Interviewer: What surface does the binder cover?

Designer: A helical face near the N-terminus of the target, the UPF0102 protein KC474_07360 from unclassified Cyanobacteriota, together with a strand and loop near its C-terminus. The binder is a nanobody. All structures and outcomes here come from computation, with no experimental test.

Interviewer: The target sequence is: MTRNRQWLGRYGETVALRYVQSERGFTILDTNWRDGRRGELDIVAFDDNRLRLRFIEVKTRRTTQFGHPAEAVNTSKQDTIRHLAQAYITQRQGILPQYRDVSFDIISIQLDAQHTHQIEYLESAF

The starting nanobody, numbered sequentially rather than by an antibody scheme, is: QVQLQESGGGLVQAGGSLRLSCAASGSFFSGNAMGWYRQAPGKEREFVAGIITDTLIIYADSVKGRFTISRDNDTVYLQMNSLKPEDTAVYYCAAFRFIRGRVYRVRAYWGQGTQVTVSS

A model of the two together, with the target as the first chain:
């Protein structure tokens, strides 16, 4: 199956940011944050109500899902995201809002044939 | 439905500038996301820039520092500076409308595109 990841990924990130800010009410701290060549955090957000620092991975798909949405982020990617989150916190020490815990969430955006897309938010997906 | 109309494309020499604009008809679009995409011949469509608010903006790495996206209500703009031949493409405006229901949905709307050609 042909993969249109290049434009779908960035399209999904734009949609996800709108969703996170407006539908969930989280404060966006960073987008597309990189730690050198080690990788990228898609969205870093702060949930004021729960005092929770949320690291959100965005997945956009054109076809029917392969398995559970959380399974779209494999173990190796999960480990990478955890390491990037640790680096992020270390580098932002002293400027992050006070938080009690951290979560690793997934936003899944599934395309359908009519240009209407479903958004699924998986809190603490890994 | 929402219709998007791009304007501002054309032919320009490398190093030059162009400003694209895109207006959404129907007064629908307060608070939603808009963006710009482009497609060169024989290539897949690629993201250029997206805007949610004046402070929530995303750029593709290839255009950071050269392009600036901005928005005035239902009109989105793309200021393109220091243009390169590799920026040659059809540029598409996109708008995204959130639809609340039992599940959250987003509907994407696309313009017809405007040609940008950068000669060396």
């Amino acid at each position: 199956m042909t993969r249109n990841r290049q434009w779908l990924g960035r399209y999904g990130e734009t949609v996800a940011l709108r969703y996170v800010q407006s539908e969930r009410g989280f404060t966006i701290l960073d987008t597309n944050w990189r730690d050198g060549r080690r990788g990228e955090l898609d969205i870093v957000a702060f949930d004021d109500n729960r005092l929770r620092l949320r690291f959100i991975e965005v997945k956009t798909r054109r076809t029917t899902q392969f398995g559970h949405p959380a399974e779209a982020v494999n173990t190796s990617k999960q480990d990478t995201i955890r390491h990037l989150a640790q680096a992020y916190i270390t580098q932002r020490q002293g400027i992050l809002p006070q938080y009690r815990d951290v979560s690793f969430d997934i936003i899944s955006i599934q395309l359908d044939a009519q240009h209407t897309h479903q958004i699924e938010y998986l809190e603490s997906a890994f | 439905q929402v219709q998007l109309q791009e304007s501002g494309g054309g032919l320009v020499q490398a190093g030059g500038s162009l400003r694209l604009s895109c207006a959404a008809s129907g007064s629908f679009f307060s608070g939603n996301a808009m963006g710009w995409y482009r497609q060169a011949p024989g290539k897949e469509r690629e993201f250029v820039a997206g805007i949610i608010t004046d402070t929530l903006i995303i750029y593709a790495d290839s255009v950071k520092g050269r392009f600036t996206i901005s928005r005035d209500n239902d009109t989105v703009y793309l200021q393109m500076n220091s243009l390169k031949p590799e920026d040659t493409a059809v540029y598409y405006c996109a708008a995204f409308r959130f639809i609340r229901g039992r599940v959250y949905r987003v509907r994407a709307y696309w313009g017809q595109g405007t040609q940008v050609t950068v000669s060396s």

Take G to R at position 31 in CDR1, with V to T at position 103 in CDR3. What happens?

Designer: The modelled interface improves, and this variant becomes the incumbent, the best so far. R31 keeps glycine's backbone hydrogen bond to the target's R18, while T103 only grazes the target's Q118, where valine rested. These contacts don't explain the gain, and neither substitution can be credited alone.

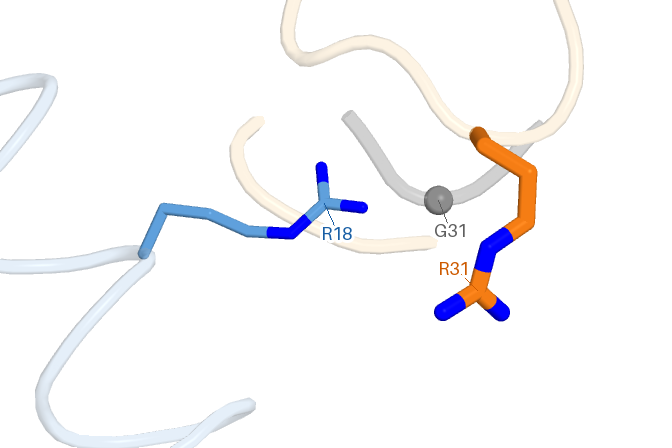
G to R at binder position 31 near the target's R18, with the old side chain gray, the new one orange and target residues blue. Throughout, dashed lines are the polar contacts of just the one model drawn; the discussion ignores those that don't recur across predictions.

Interviewer: What about T to P at position 53 in CDR2, with F to Y at position 96 in CDR3?

Designer: That scores far below the incumbent and is dropped. T53 hydrogen-bonds to the target's Q21, and F96 lies against its Y11 and T14; the variant has no reliable placement. Proline removes a hydroxyl and constrains the backbone, while tyrosine adds a hydroxyl to a packed ring. Either could be responsible.

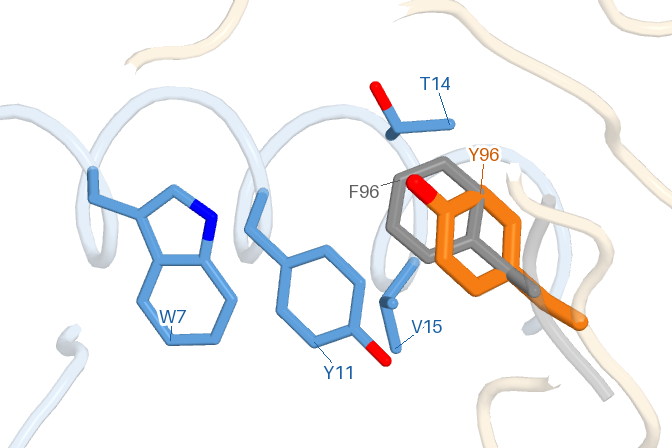
F to Y at position 96, with the target's W7, Y11, T14 and V15.

Interviewer: And Y to Q at position 104 in CDR3?

Designer: The modelled interface deteriorates sharply, so tyrosine stays. Y104 leans on the target's Y19 and pairs its backbone with the target's I119. With glutamine, the complex cannot be predicted with confidence, suggesting that this incumbent depends on the ring's packing.

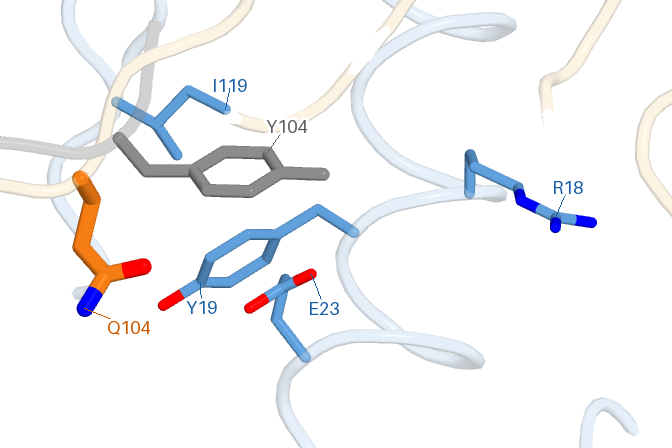
Y to Q at position 104, with the target's R18, Y19, E23 and I119.

Interviewer: How does I to T at position 58 in CDR2 fare alongside F to Y at position 96?

Designer: It is expected to reduce affinity greatly and is discarded. I58 only brushes the target's L17 and T31, whereas F96 sits against Y11 and T14. No dependable binding mode emerges. A second setback involving Y96 casts suspicion on its hydroxyl, though the substitution is never isolated.

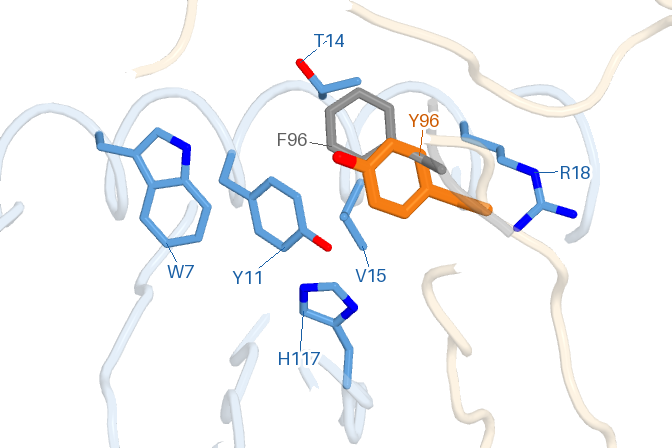
F to Y at position 96, with the target's W7, Y11, T14, V15, R18 and H117.

Interviewer: Consider L to Q at position 56 in CDR2, with Y to K at position 104.

Designer: The pair scores far below the incumbent, which stands. L56 lightly touches the target's L17, Q21 and I28, and Y104 covers Y19. The variant's position on the target is uncertain. Both substitutions trade greasy surface for flexible polar side chains, but their effects cannot be separated.

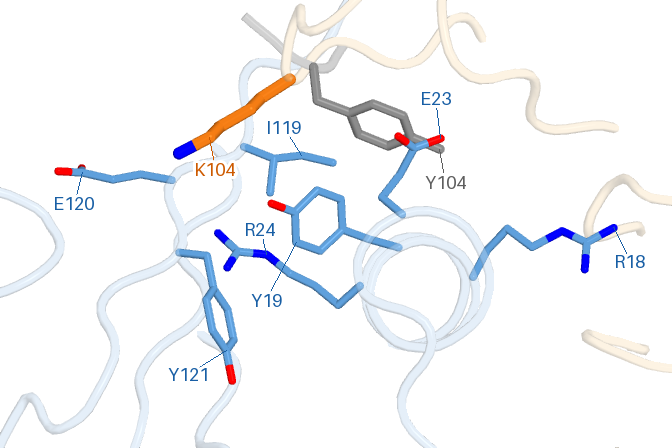
Y to K at position 104, with the target's R18, Y19, E23, R24, I119, E120 and Y121.

Interviewer: What does A to D at position 108 in CDR3 do?

Designer: It is expected to enhance affinity and is carried forward. Alanine simply rests against the target's Y11. Aspartate keeps that contact, hydrogen-bonds to the target's Y11, H115 and H117, and pairs its backbone with H115. The binder's neighbouring R107 also gains a hydrogen bond to the target's T116. A carboxylate plausibly suits this site because tyrosine and histidine can both donate hydrogen bonds.

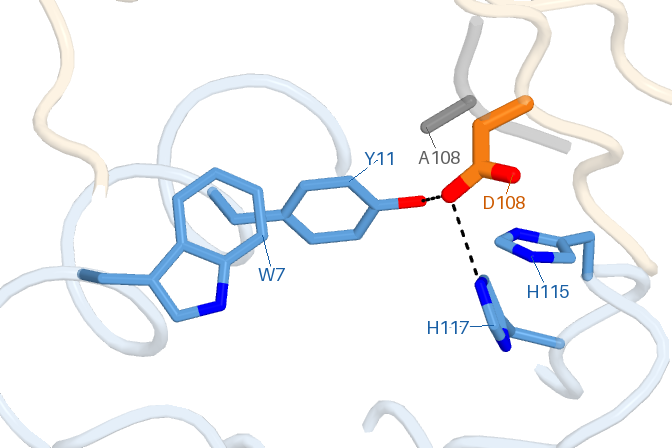
A to D at position 108, with the target's W7, Y11, H115 and H117.

Interviewer: And Y to K at position 104, with R to L at position 107, both in CDR3?

Designer: The modelled interface deteriorates severely, and neither is kept. In the incumbent, Y104 meets the target's Y19 and I119, and R107 bonds to T116; the variant yields no trustworthy arrangement. Leucine's side chain cannot hydrogen-bond, and lysine lacks the ring, so either loss might matter.

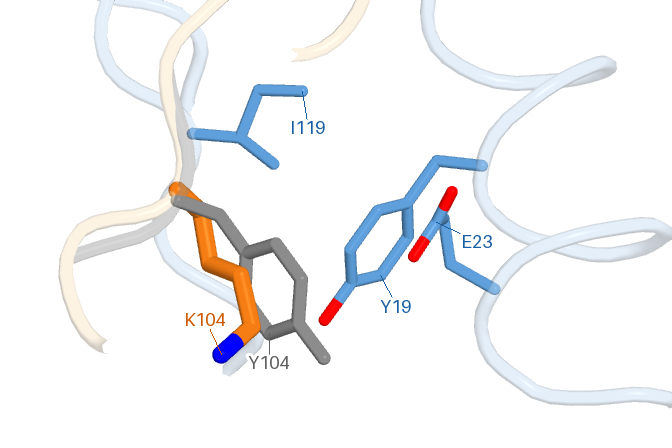
Y to K at position 104, with the target's Y19, E23 and I119.

Interviewer: What about D to N at position 108?

Designer: Asparagine scores far below aspartate, which remains. D108's network with the target's Y11, H115 and H117 gives way to an unreliable prediction. The amide is similar in size but neutral, and replaces an acceptor with a donor. Since alanine is tolerated, I infer a polar mismatch beyond simply losing the charge.

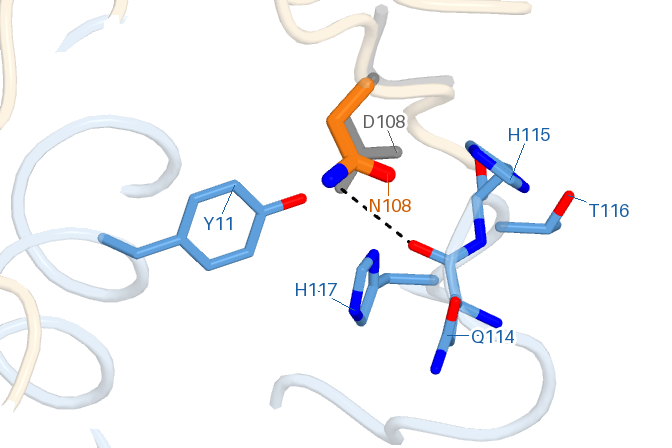
D to N at position 108, with the target's Y11, Q114, H115, T116 and H117.

Interviewer: How about V to H at position 106 in CDR3?

Designer: A large reduction in affinity is expected, so valine stays. V106 nestles among the target's V15, H117 and I119 and pairs its backbone with H117. With histidine, the model finds no convincing fit. The ring is probably too bulky and polar for a site where helix and strand meet.

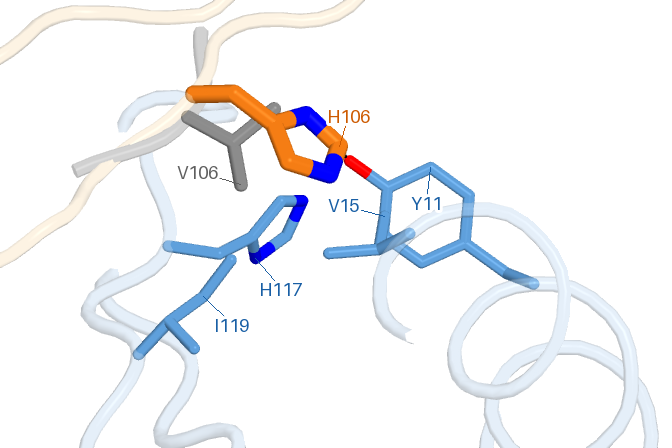
V to H at position 106, with the target's Y11, V15, H117 and I119.

Interviewer: And T to S at position 53?

Designer: The modelled interface improves, making this the incumbent. Threonine both hydrogen-bonds to the target's Q21 and presses against it; serine keeps just the bond. Perhaps the hydroxyl is what counts, and it settles more easily without the methyl group.

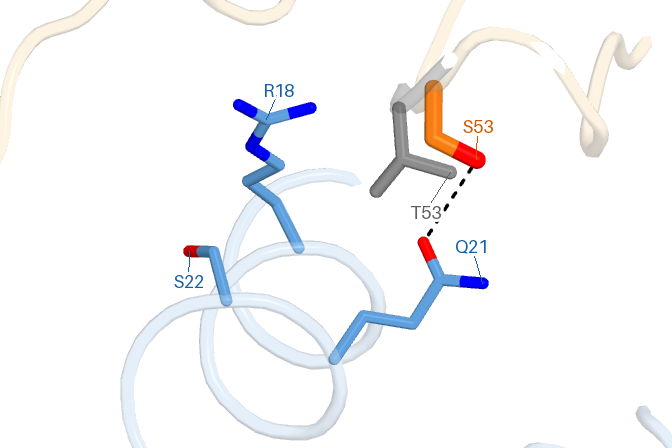
T to S at position 53, with the target's R18, Q21 and S22.

Interviewer: Take L to I at position 56, with F to L at position 98 in CDR3.

Designer: This variant scores below the incumbent and is set aside. Position 56 shifts from the target's L17 to I28. F98 spans the target's V15, R18, Y19, E23 and I119, whereas leucine reaches only R18 and Y19, although the binder's R100 gains packing against E23. The smaller side chain's reduced coverage is a plausible cause, but I56 may contribute.

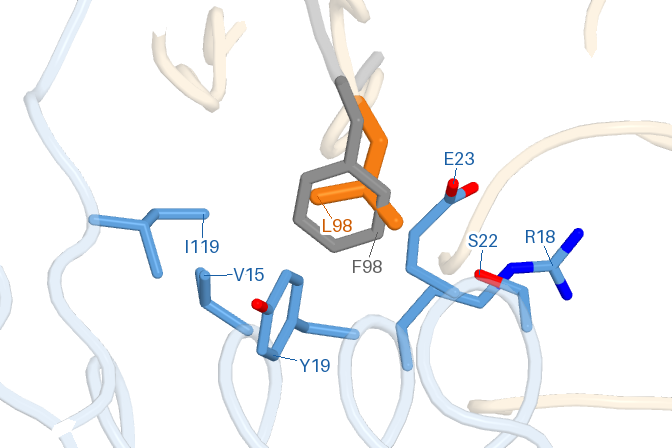
F to L at position 98, with the target's V15, R18, Y19, S22, E23 and I119.

Interviewer: What happens with T to Q at position 55 in CDR2?

Designer: The modelled interface deteriorates, so threonine is retained. T55 skims the target's Q21, while glutamine finds no consistent partner. The binder's framework residue E44 gains contact with the target's R3, but the longer side chain itself seems to offer nothing.

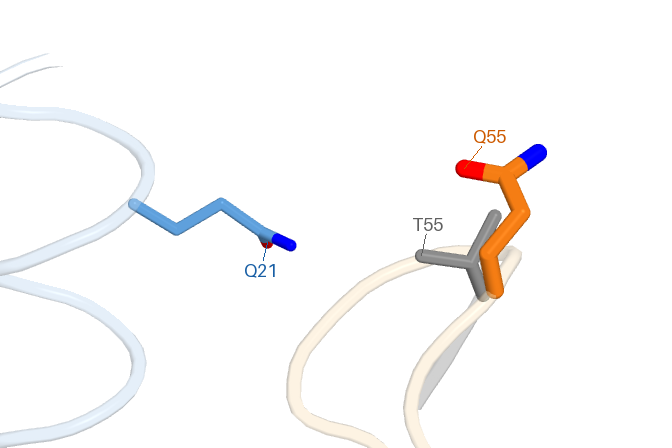
T to Q at position 55, with the target's Q21.

Interviewer: And S to W at position 30 in CDR1?

Designer: That is expected to reduce affinity and is not adopted. Neither residue makes lasting contact with the target, and the binder's T55 even gains a hydrogen bond to Q21. The contacts leave this decline unexplained.

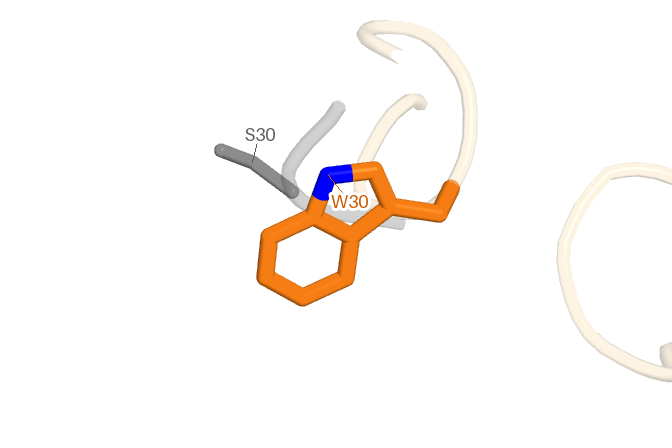
S to W at position 30, with the old binder laid onto the new pose and no target residue close enough to draw.

Interviewer: What about N to L at position 32 in CDR1?

Designer: It scores about level with the incumbent, which stays. Both residues merely graze the target's R18, so polarity here may matter little. The binder's T55 gains a hydrogen bond to Q21 and its I58 meets L17, without a net benefit.

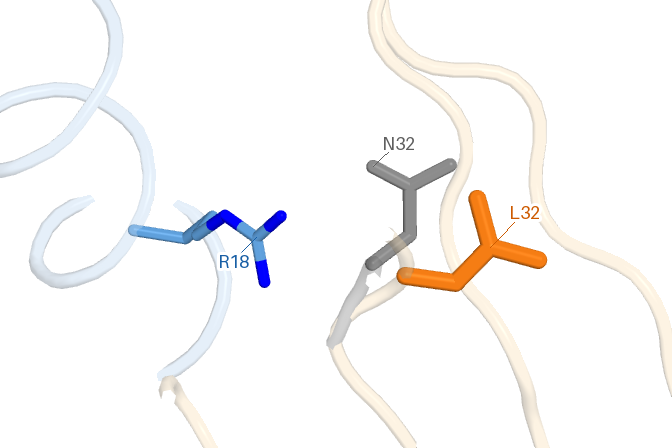
N to L at position 32, with the target's R18.

Interviewer: How does S to R at position 53 fare?

Designer: The modelled interface deteriorates markedly, and serine remains. Arginine loses the hydrogen bond to the target's Q21, hardly reaching that residue. The binder's I58 gains contact with T14 and L17, but its I52 loses a backbone hydrogen bond to R18, its Y37 leaves W7, and its D108 stops packing against Y11. Such scattered changes suggest that the long side chain shifts the whole nanobody.

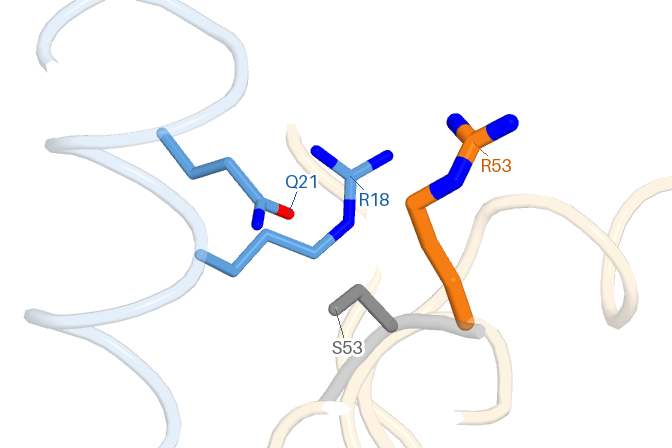
S to R at position 53, with the target's R18 and Q21.

Interviewer: Consider I to L at position 52 in CDR2, with Y to Q at position 104.

Designer: Together they score above the incumbent and replace it. L52 keeps isoleucine's contacts with the target's T14 and L17 and the backbone bond to R18, but no longer packs against R18. Q104 retains Y19 and the backbone pairing with I119, while giving up tyrosine's packing and hydrogen bond with E23. Elsewhere, the binder's F47 gains T14 and its T55 bonds to Q21, while its A33 loses R18 and its R105 loses H117.

Q104 alone was very damaging earlier, so its effect apparently depends on context. L52, D108 or S53 may make the ring dispensable, but neither new substitution can claim the gain.

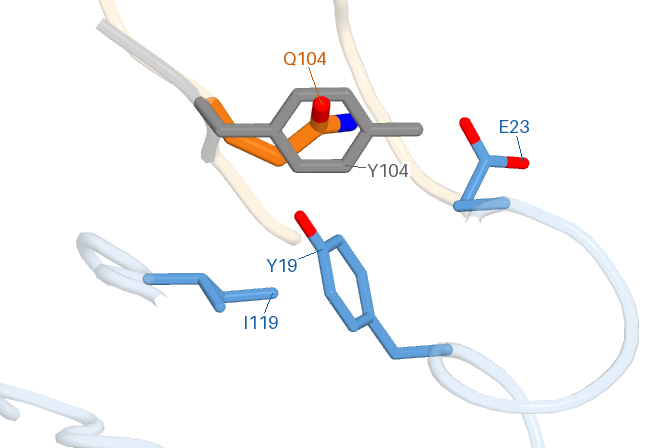
Y to Q at position 104, with the target's Y19, E23 and I119.

Interviewer: And S to L at position 53?

Designer: Affinity is expected to fall steeply, so the incumbent holds. Serine hydrogen-bonds to the target's Q21; with leucine, no credible complex is predicted. As with arginine, added bulk and the missing hydroxyl are the likely reasons.

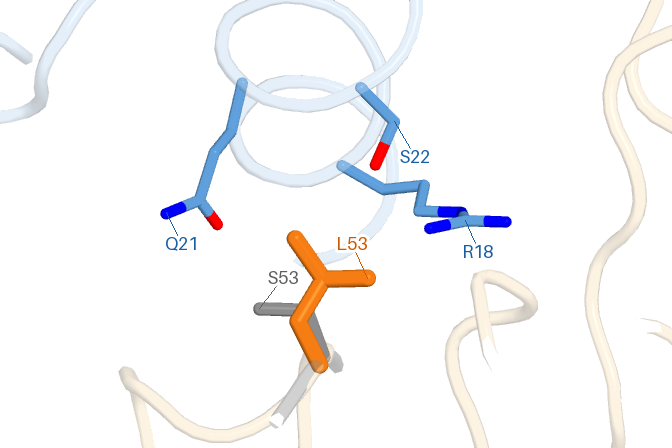
S to L at position 53, with the target's R18, Q21 and S22.

Interviewer: Which design is best overall?

Designer: The one carrying R31, L52, S53, T103, Q104 and D108. It scores far above the start, with a confidently predicted interface. Its sequence is: QVQLQESGGGLVQAGGSLRLSCAASGSFFSRNAMGWYRQAPGKEREFVAGILSDTLIIYADSVKGRFTISRDNDTVYLQMNSLKPEDTAVYYCAAFRFIRGRTQRVRDYWGQGTQVTVSS

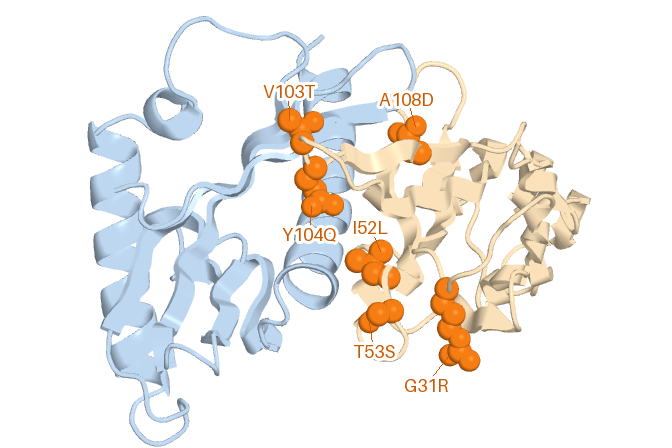
The whole final complex, with the target pale blue, the binder pale orange and side chains that differ from the start as orange spheres.

Interviewer: What does this target want from a binder?

Designer: The predictions favor a CDR3 that pairs with the target's backbone through positions 104, 106 and 108, with compact valine at 106 and aspartate at 108 facing the target's Y11, H115 and H117. Along the helix, they favor the binder's F96 and F98 over V15 and R18, an aliphatic residue at 52 against T14 and L17, and a small hydroxyl at 53 for Q21. Throughout, the binder's R100 salt bridge to E23 and its framework aromatics near W7 and Y11 go unaltered, so their importance is untested.

The predictions argue against bulk at binder position 53, histidine at 106 and asparagine at 108. Y96, L98 and K104 are suspect, though seen only in pairs, and glutamine at 104 is favored only in combination with other substitutions.